# Substitutions in a minibinder for the Rho-GAP domain of Conundrum

Target, the Rho-GAP domain of the Drosophila melanogaster Rho GTPase-activating protein Conundrum: VSINALIRRDQQVTGTDSSLVPLFLEKLIGELLRRGSREEGLLRIGGHKQKTELLYNELESTFYQNPDNLDNLFRTATVHELSSLLKRWLRELPQPLLTNELIQLFYQCHTLPSIDQMNALSILCHLLPPENRNTLRSLLSFFNIIINLKDINKMNVHNVATIMAPSMFPPRYIHPSDNNSIAEQVRMAAQCCRLTNILILRGEKLF

Starting minibinder, 77 residues: MSDENLSESEKRKKFKKKIKKLKKDQKAFIKRMIEKGHLKSEEEVRRLRRFARRFIRRMKRAFERAIRRERRRRRRR

Predicted complex (target, then binder):
């Protein structure tokens, strides 16, 4: 289900049209911060695969009818399962968070000089639809809170960028299934990691 | 700081200013690459300049699409 569809449903259920971030995501981030911000290896450590699959399927099939069940659903999972759910949700969106229209331009920022990469990424963030922009902003804010606690959770900016880059830049939008060699795939992944690092470090300054 | 409160005219002015700065910075970067000997031929210089112009053109197109999307959202409300 798309970010726009989630937000439309949220507006119907809450009776407000002020939120531009999916309620599911706000609750997931809140739970990750409350239970996991001081957990060593948060985001890096994966949850139980079968449990994560169950959570994702429940989210996709039934959550939209009754958002109040979300708190109960999250209580059944470890923070590492909730981490895995976040990463999977981002990868499995019908369009990427950075949109079909802009994701290649985001990626191509790697070809610019380093000072220009920051400026170009900021421009692109402002060009996102408001829902995608505010969702990205919330996500980067969450990553920065985790990084501010790195002495406890052992997750510095490079760790978070490396782990989250495939979710921010899903490979199917960056290198389509044609004749890319393994070396090319590794290089492209490294470029996505560097771009994700810049996005996290700039954080609020992008917006 | 909310761009949602900016008029279309203000958004264009802000975008135009950022693009002008990006163009200036790309020019300075290419000049520095030439001075440091990192570009080995006139062909490499031309290729890099062409890529820079194409990137700017694509950013401008993306801006116009974002403006059109915003107009459609207002009409549906």
């Amino acid at each position: 289900v798309s970010i726009n569809a989630l937000i439309r449903r949220d507006q119907q259920v809450t009776g407000t049209d002020s939120s531009l971030v999916p309620l599911f995501l706000e609750k997931l981030i809140g739970e990750l911060l409350r239970r996991g911000s001081r957990e060593e290896g948060l985001l890096r450590i994966g949850g139980h695969k079968q449990k994560t699959e169950l959570l994702y399927n429940e989210l996709e099939s039934t959550f939209y009818q009754n958002p109040d069940n979300l708190d109960n659903l999250f209580r059944t999972a470890t923070v590492h399962e909730l981490s895995s759910l976040l990463k999977r949700w981002l990868r499995e969106l019908p369009q990427p968070l950075l949109t079909n229209e802009l994701i290649q331009l985001f990626y191509q920022c790697h070809t610019l000089p380093s000072i220009d990469q920051m400026n170009a990424l900021s421009i692109l963030c402002h060009l996102l639809p408001p829902e995608n922009r505010n969702t990205l902003r919330s996500l980067l804010s969450f990553f920065n809170i985790i990084i501010n606690l790195k002495d406890i959770n052992k997750m510095n900016v490079h760790n978070v960028a490396t782990i989250m880059a495939p979710s921010m830049f899903p490979p199917r939008y960056i290198h389509p299934s044609d004749n890319n060699s393994i070396a090319e795939q590794v290089r492209m992944a490294a470029q996505c990691c560097r771009l994700t690092n810049i996005l996290i470090l700039r954080g609020e300054k992008l917006f | 700081m909310s761009d949602e409160n900016l008029s279309e005219s203000e958004k264009r002015k802000k975008f135009k200013k950022k693009i002008k700065k990006l163009k200036k910075d790309q020019k300075a970067f290419i000049k520095r690459m030439i001075e440091k000997g990192h570009l080995k031929s006139e062909e490499e210089v031309r290729r890099l300049r062409r890529f820079a112009r194409r990137f700017i053109r694509r950013m401008k197109r993306a801006f116009e699409r974002a403006i059109r999307r915003e107009r459609r959202r207002r009409r549906r409300r």

The target site is mostly helical, mixing hydrophobic residues (L102, L105, L112, A120, I123, L124, L127) with polar and charged ones (E101, Q108, T111, D116, H126) and prolines (P113, P129, P130). Residues numbered above 77 always belong to the target.

All structures and changes in binding here are predicted, not measured. Each step modifies the parent sequence, the best design so far. The first parent has no reliable bound pose.

## Step 1: F29M+F55Y

Problem: Which direction does predicted binding move with F29M+F55Y?

Solution: Downward. The binder's first helix trades a ring for a flexible chain, and its second gains a hydroxyl. Neither design docks reliably, so contacts cannot explain the decline. The parent stays.

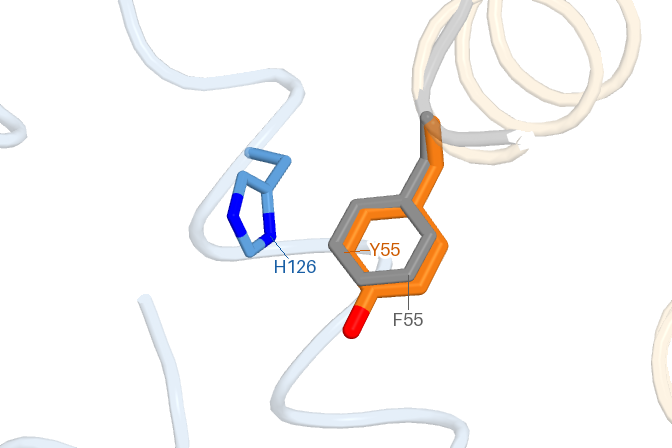
F55Y near target H126, with the parent overlaid on the new pose; close-ups show old side chains gray, new ones orange and target residues blue. In every panel, a dashed line is a polar contact in that particular model; the text goes by what most predictions agree on, which may be fewer bonds.

## Step 2: F29Y+A66D

Problem: Is F29Y+A66D predicted to make a better binder?

Solution: No, a worse one. Position 29 stays aromatic, the second helix gains a negative charge, and the placement remains uncertain. Both substitutions are dropped.

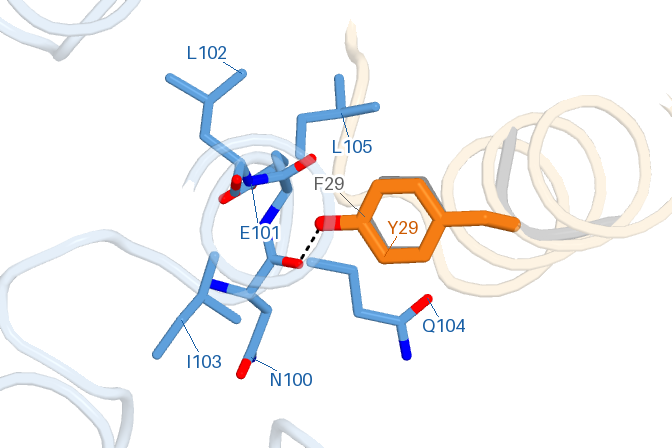
F29Y near target N100 through L105, with the parent overlaid on the new pose.

## Step 3: E4K+F15Y+F29Y+A62V

Problem: Is E4K+F15Y+F29Y+A62V neutral for predicted binding?

Solution: No, it's detrimental. A charge reversal in the binder's opening loop, two added hydroxyls and a bulkier residue 62 yield no dependable pose to interpret. None is kept.

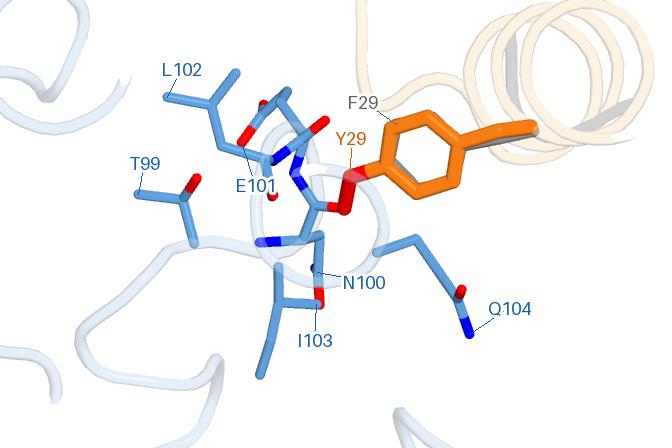
F29Y near target T99 through Q104, with the parent overlaid on the new pose.

## Step 4: E4W+K14H+F55L+M59I

Problem: Which way does predicted binding move with E4W+K14H+F55L+M59I?

Solution: Downward. Rings replace two charged residues, and two hydrophobic side chains on the second helix change shape. Docking is still unresolved, leaving the cause unknown. The parent stands.

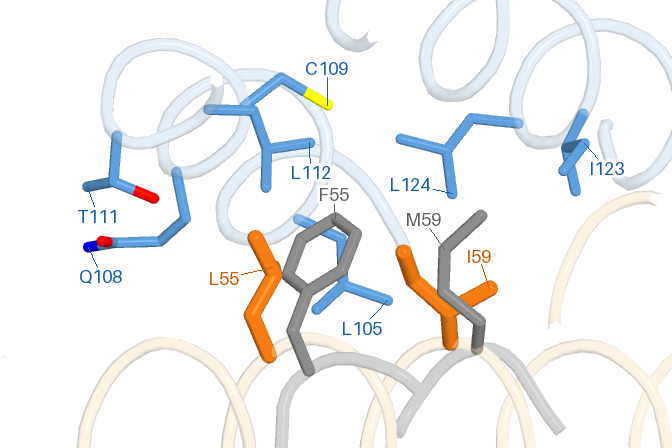
F55L and M59I with target L105, Q108, L112, I123 and L124.

## Step 5: F29Q+F51H

Problem: Does F29Q+F51H make a better binder in the prediction?

Solution: Yes, a far better one. A well-defined pose appears, with binder Q29 against target P113 and binder H51 against target Q108. Polar side chains may suit these spots better than phenylalanines, which perhaps encourage competing placements. The pair shares the credit and enters the parent sequence.

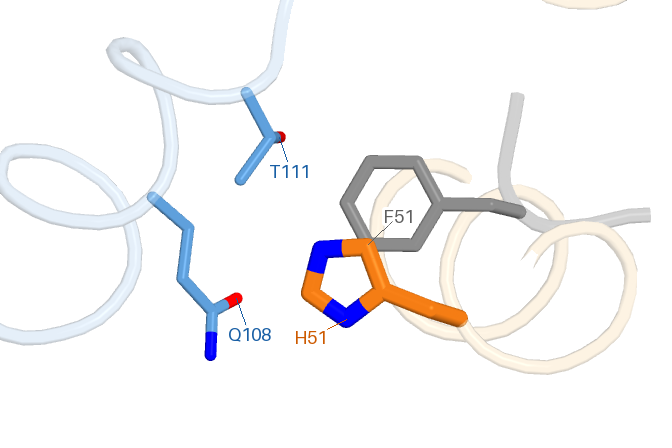
F51H with target Q108 and T111.

## Step 6: D25T+F55H+F63D+R69M

Problem: Is D25T+F55H+F63D+R69M neutral as far as predicted binding goes?

Solution: No, it's highly detrimental. In the parent, F55 rests on target L105, Q108 and L112, F63 covers L127, and R69 hydrogen-bonds to the backbone of L127 and L128. The variant no longer docks reliably. Losing hydrophobic packing and arginine's donors probably outweighs any relief from removing D25's charge beside target D116. The set is discarded.

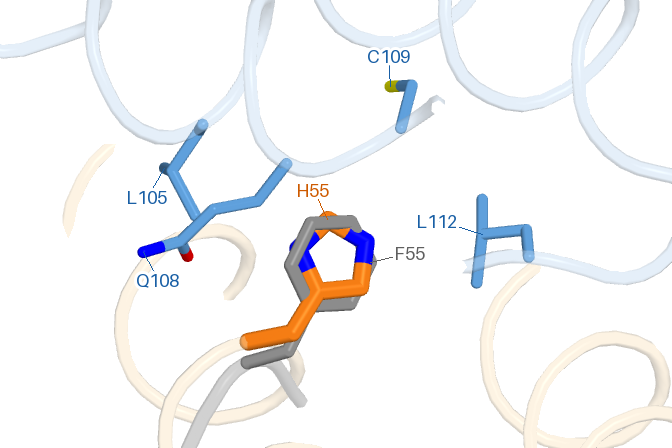
F55H with target L105, Q108, C109 and L112, with the variant overlaid on the parent's pose.

## Step 7: E4D+R73I

Problem: Which direction does E4D+R73I move predicted binding?

Solution: Nowhere; it stays about flat. Binder E4 only grazes target R133 and R137, and the shorter D4 makes no lasting contact. I73 leans on target P130 as R73 does, suggesting that either side chain's carbons suffice. The parent is retained.

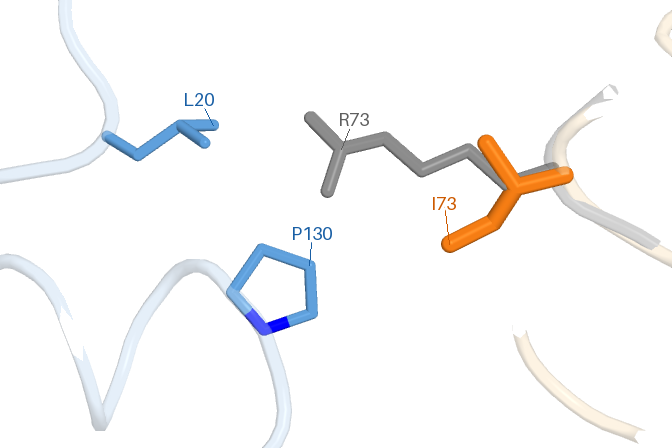
R73I with target L20 and P130.

## Step 8: F15Y+Q29S+H51N+F63V

Problem: Is F15Y+Q29S+H51N+F63V expected to make a better binder?

Solution: No, it's about the same. Residue 15 shifts from target I123 to H126 and L127, and residue 51 from Q108 to T111. S29 keeps P113 and hydrogen-bonds to D116, while V63 still covers L127. Binder K21 loses its salt bridge to D116, so gains and losses may cancel. Nothing carries forward.

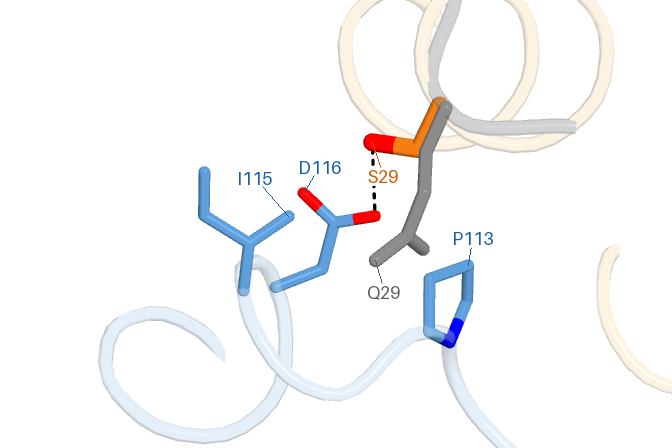
Q29S with target P113, I115 and D116, with the parent overlaid on the new pose.

## Step 9: D3Y+K60H

Problem: Is D3Y+K60H a neutral change for predicted binding?

Solution: No, it's beneficial. Y3, in the binder's loop, contacts target H126 as D3 does, but offers a broad ring to pack against the histidine. Neither residue at 60 touches the target steadily, so Y3 is the likelier contributor, though it is not tested alone. Both join the parent.

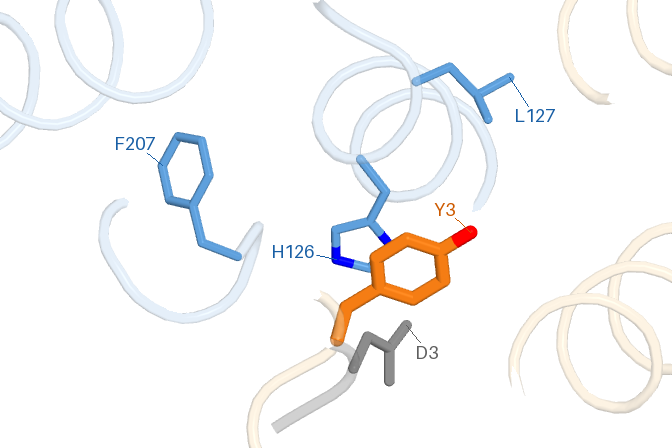
D3Y with target H126, L127 and F207.

## Step 10: L48R+A62H

Problem: Which way does modelled binding move with L48R+A62H?

Solution: Downward. R48 only brushes target T111, where L48 has no steady contact. H62 presses on E101 and L102, which alanine hardly reaches. Elsewhere, the K21 salt bridge goes, as does the packing of binder L22 on target L112 and M59 on L105. The larger residues may shift the helices. The parent stays.

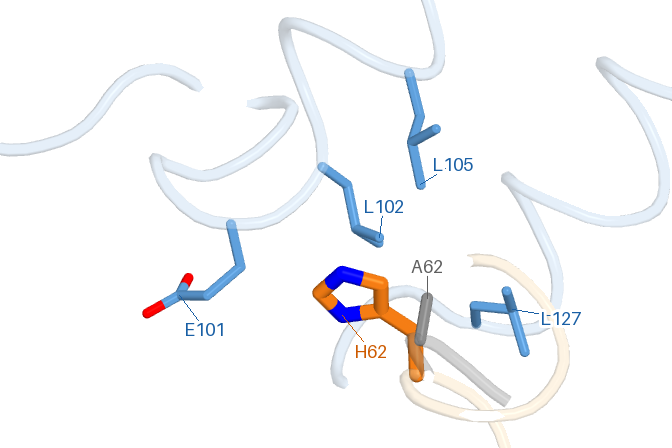
A62H with target E101, L102, L105 and L127.

## Step 11: A62H+E70D

Problem: Does A62H+E70D make a better binder, as modelled?

Solution: No, a worse one. H62 reaches target E101, L102 and L105, while neither acid at 70 holds a contact. The K21 salt bridge and L22's packing on L112 vanish again, suggesting that H62 fits this parent poorly. Neither substitution is kept.

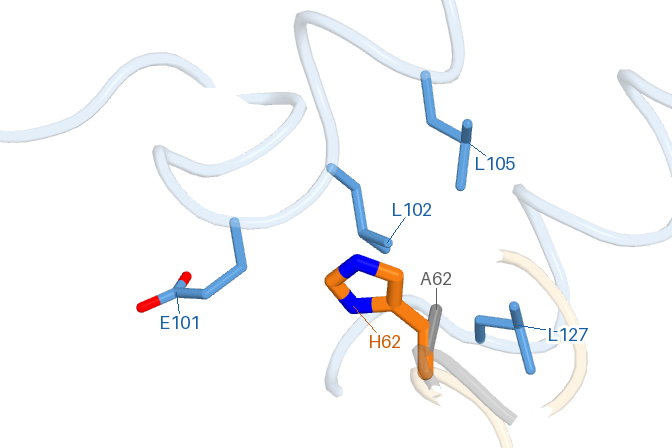
A62H with target E101, L102, L105 and L127.

## Step 12: Y3D+Q29F

Problem: Is Y3D+Q29F neutral for predicted binding?

Solution: No, it's strongly detrimental. D3 adds a hydrogen bond to target H126 and F29 still meets P113, so the contacts do not explain the loss. The drop exceeds the gain in step 9, hinting that phenylalanine at 29 carries its own cost. The parent keeps Y3 and Q29.

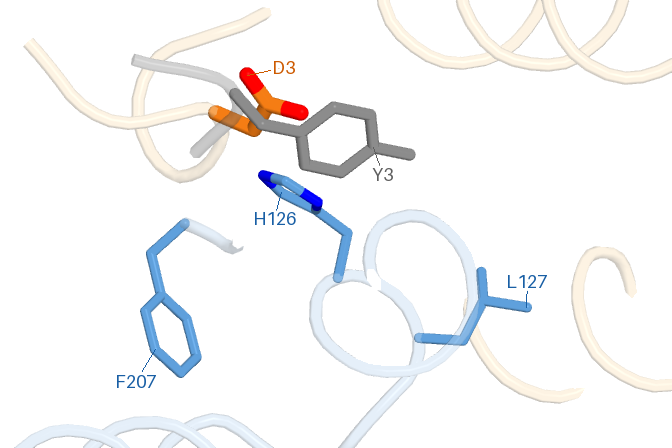
Y3D with target H126, L127 and F207.

## Step 13: L22I+L48R+F55W+A62H

Problem: Which direction does predicted binding move with L22I+L48R+F55W+A62H?

Solution: Upward. I22 extends leucine's contact with target L112 to D116 and A120. W55 keeps L105 and L112, trades Q108 for A120, and hydrogen-bonds to the L105 backbone, which phenylalanine's ring cannot do. R48 now bonds to the T111 backbone, and H62 lies against E101, L102 and L105. Binder R58 gains a bond to E101's backbone as R65 loses its salt bridge to that residue.

This variant differs from step 10 only by L22I+F55W, so that pair makes the difference, plausibly by filling the hydrophobic patch better. All four substitutions carry forward.

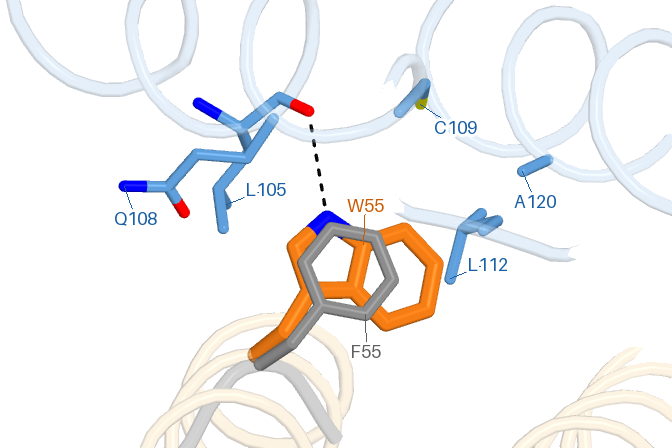
F55W with target L105, Q108, C109, L112 and A120.

## Step 14: Y3W+K18E+Q29M+H62M

Problem: Is Y3W+K18E+Q29M+H62M predicted to make a better binder?

Solution: No, it's much the same. W3 stays on target H126 but lacks Y3's backbone hydrogen bond to F207. E18 keeps I123, M29 adds L112 to P113, and M62 retains histidine's partners, while R58 loses its bond to E101. Preserved packing may explain the tolerance. The parent is unchanged.

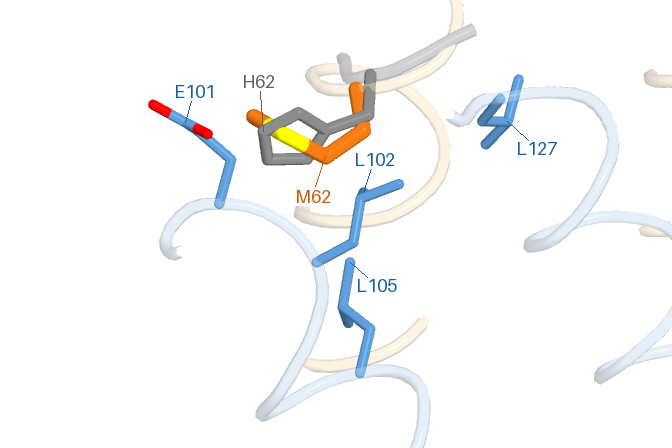
H62M with target E101, L102, L105 and L127.

## Step 15: W55Y+F63L

Problem: Is W55Y+F63L neutral as far as expected binding goes?

Solution: No, it's severely detrimental. The variant has no dependable pose. Tyrosine lacks the larger ring and NH that W55 offers around target L105, and leucine replaces the ring on L127. Since valine at 63 is tolerated in step 8, W55Y is the stronger suspect, though it is not isolated. Both are dropped.

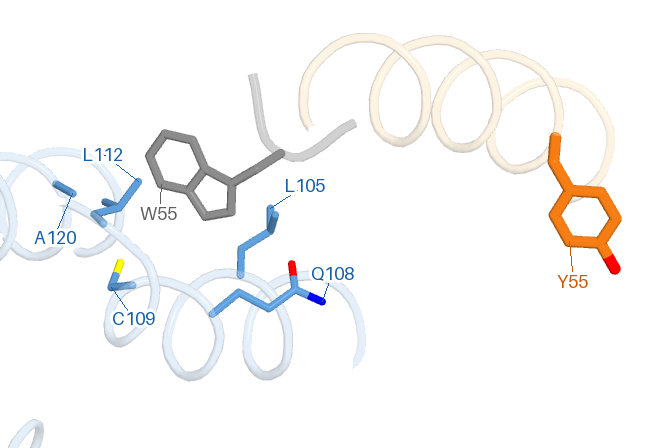
W55Y with target L105, L112 and A120, with the variant overlaid on the parent's pose.

## Step 16: K21N+D25W+Q29R+R58Y

Problem: Which way does predicted binding move with K21N+D25W+Q29R+R58Y?

Solution: Sharply downward. N21 loses the salt bridge to target D116, and W25 touches D116 but leaves P113. Y58 keeps L105 without the bond to E101's backbone. R29 bonds to the T111 backbone while R48 lets go of it. The lost polar links probably add up, and the parent stands.

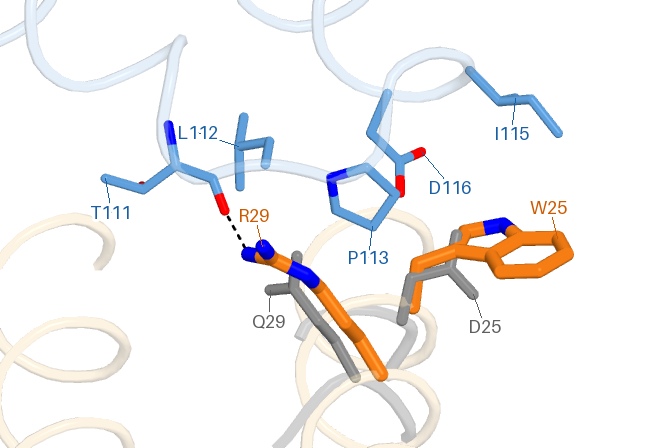
Q29R and D25W with target T111, L112, P113, I115 and D116.

## The resulting design

The best design is that of step 13, carrying D3Y+L22I+F29Q+L48R+F51H+F55W+K60H+A62H. It has a well-defined pose and is predicted to bind far better than the start.

Final sequence: MSYENLSESEKRKKFKKKIKKIKKDQKAQIKRMIEKGHLKSEEEVRRRRRHARRWIRRMHRHFERAIRRERRRRRRR

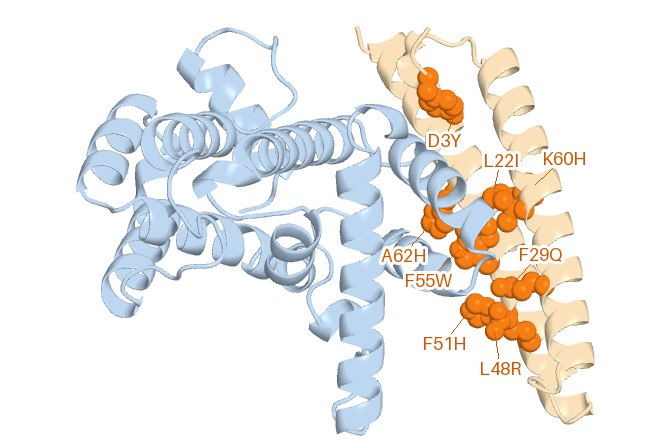
The final complex, with the target pale blue, the binder pale orange and side chains that differ from the start as orange spheres.

## What this target wants

The predictions favor a hydrophobic center: binder W55 and I22 over target L105, L112 and A120, F15 and M59 on I123, and F63 and A66 on L127. Around it, they favor polar Q29 at P113 and H51 at Q108, plus an aromatic residue 3 against H126. Binder K21 pairs with target D116, while R48, R58 and R69 donate hydrogen bonds to the target's backbone.

Binder positions 18 and 73 appear tolerant, and 29 also accepts serine or methionine in some combinations. H62 appears in a favored design only alongside I22 and W55.

The predictions argue against aromatic rings at 29, tyrosine, histidine or leucine at 55, acids facing target L127, and removing several polar links at once. Because the substitutions come in groups, each preference is an inference.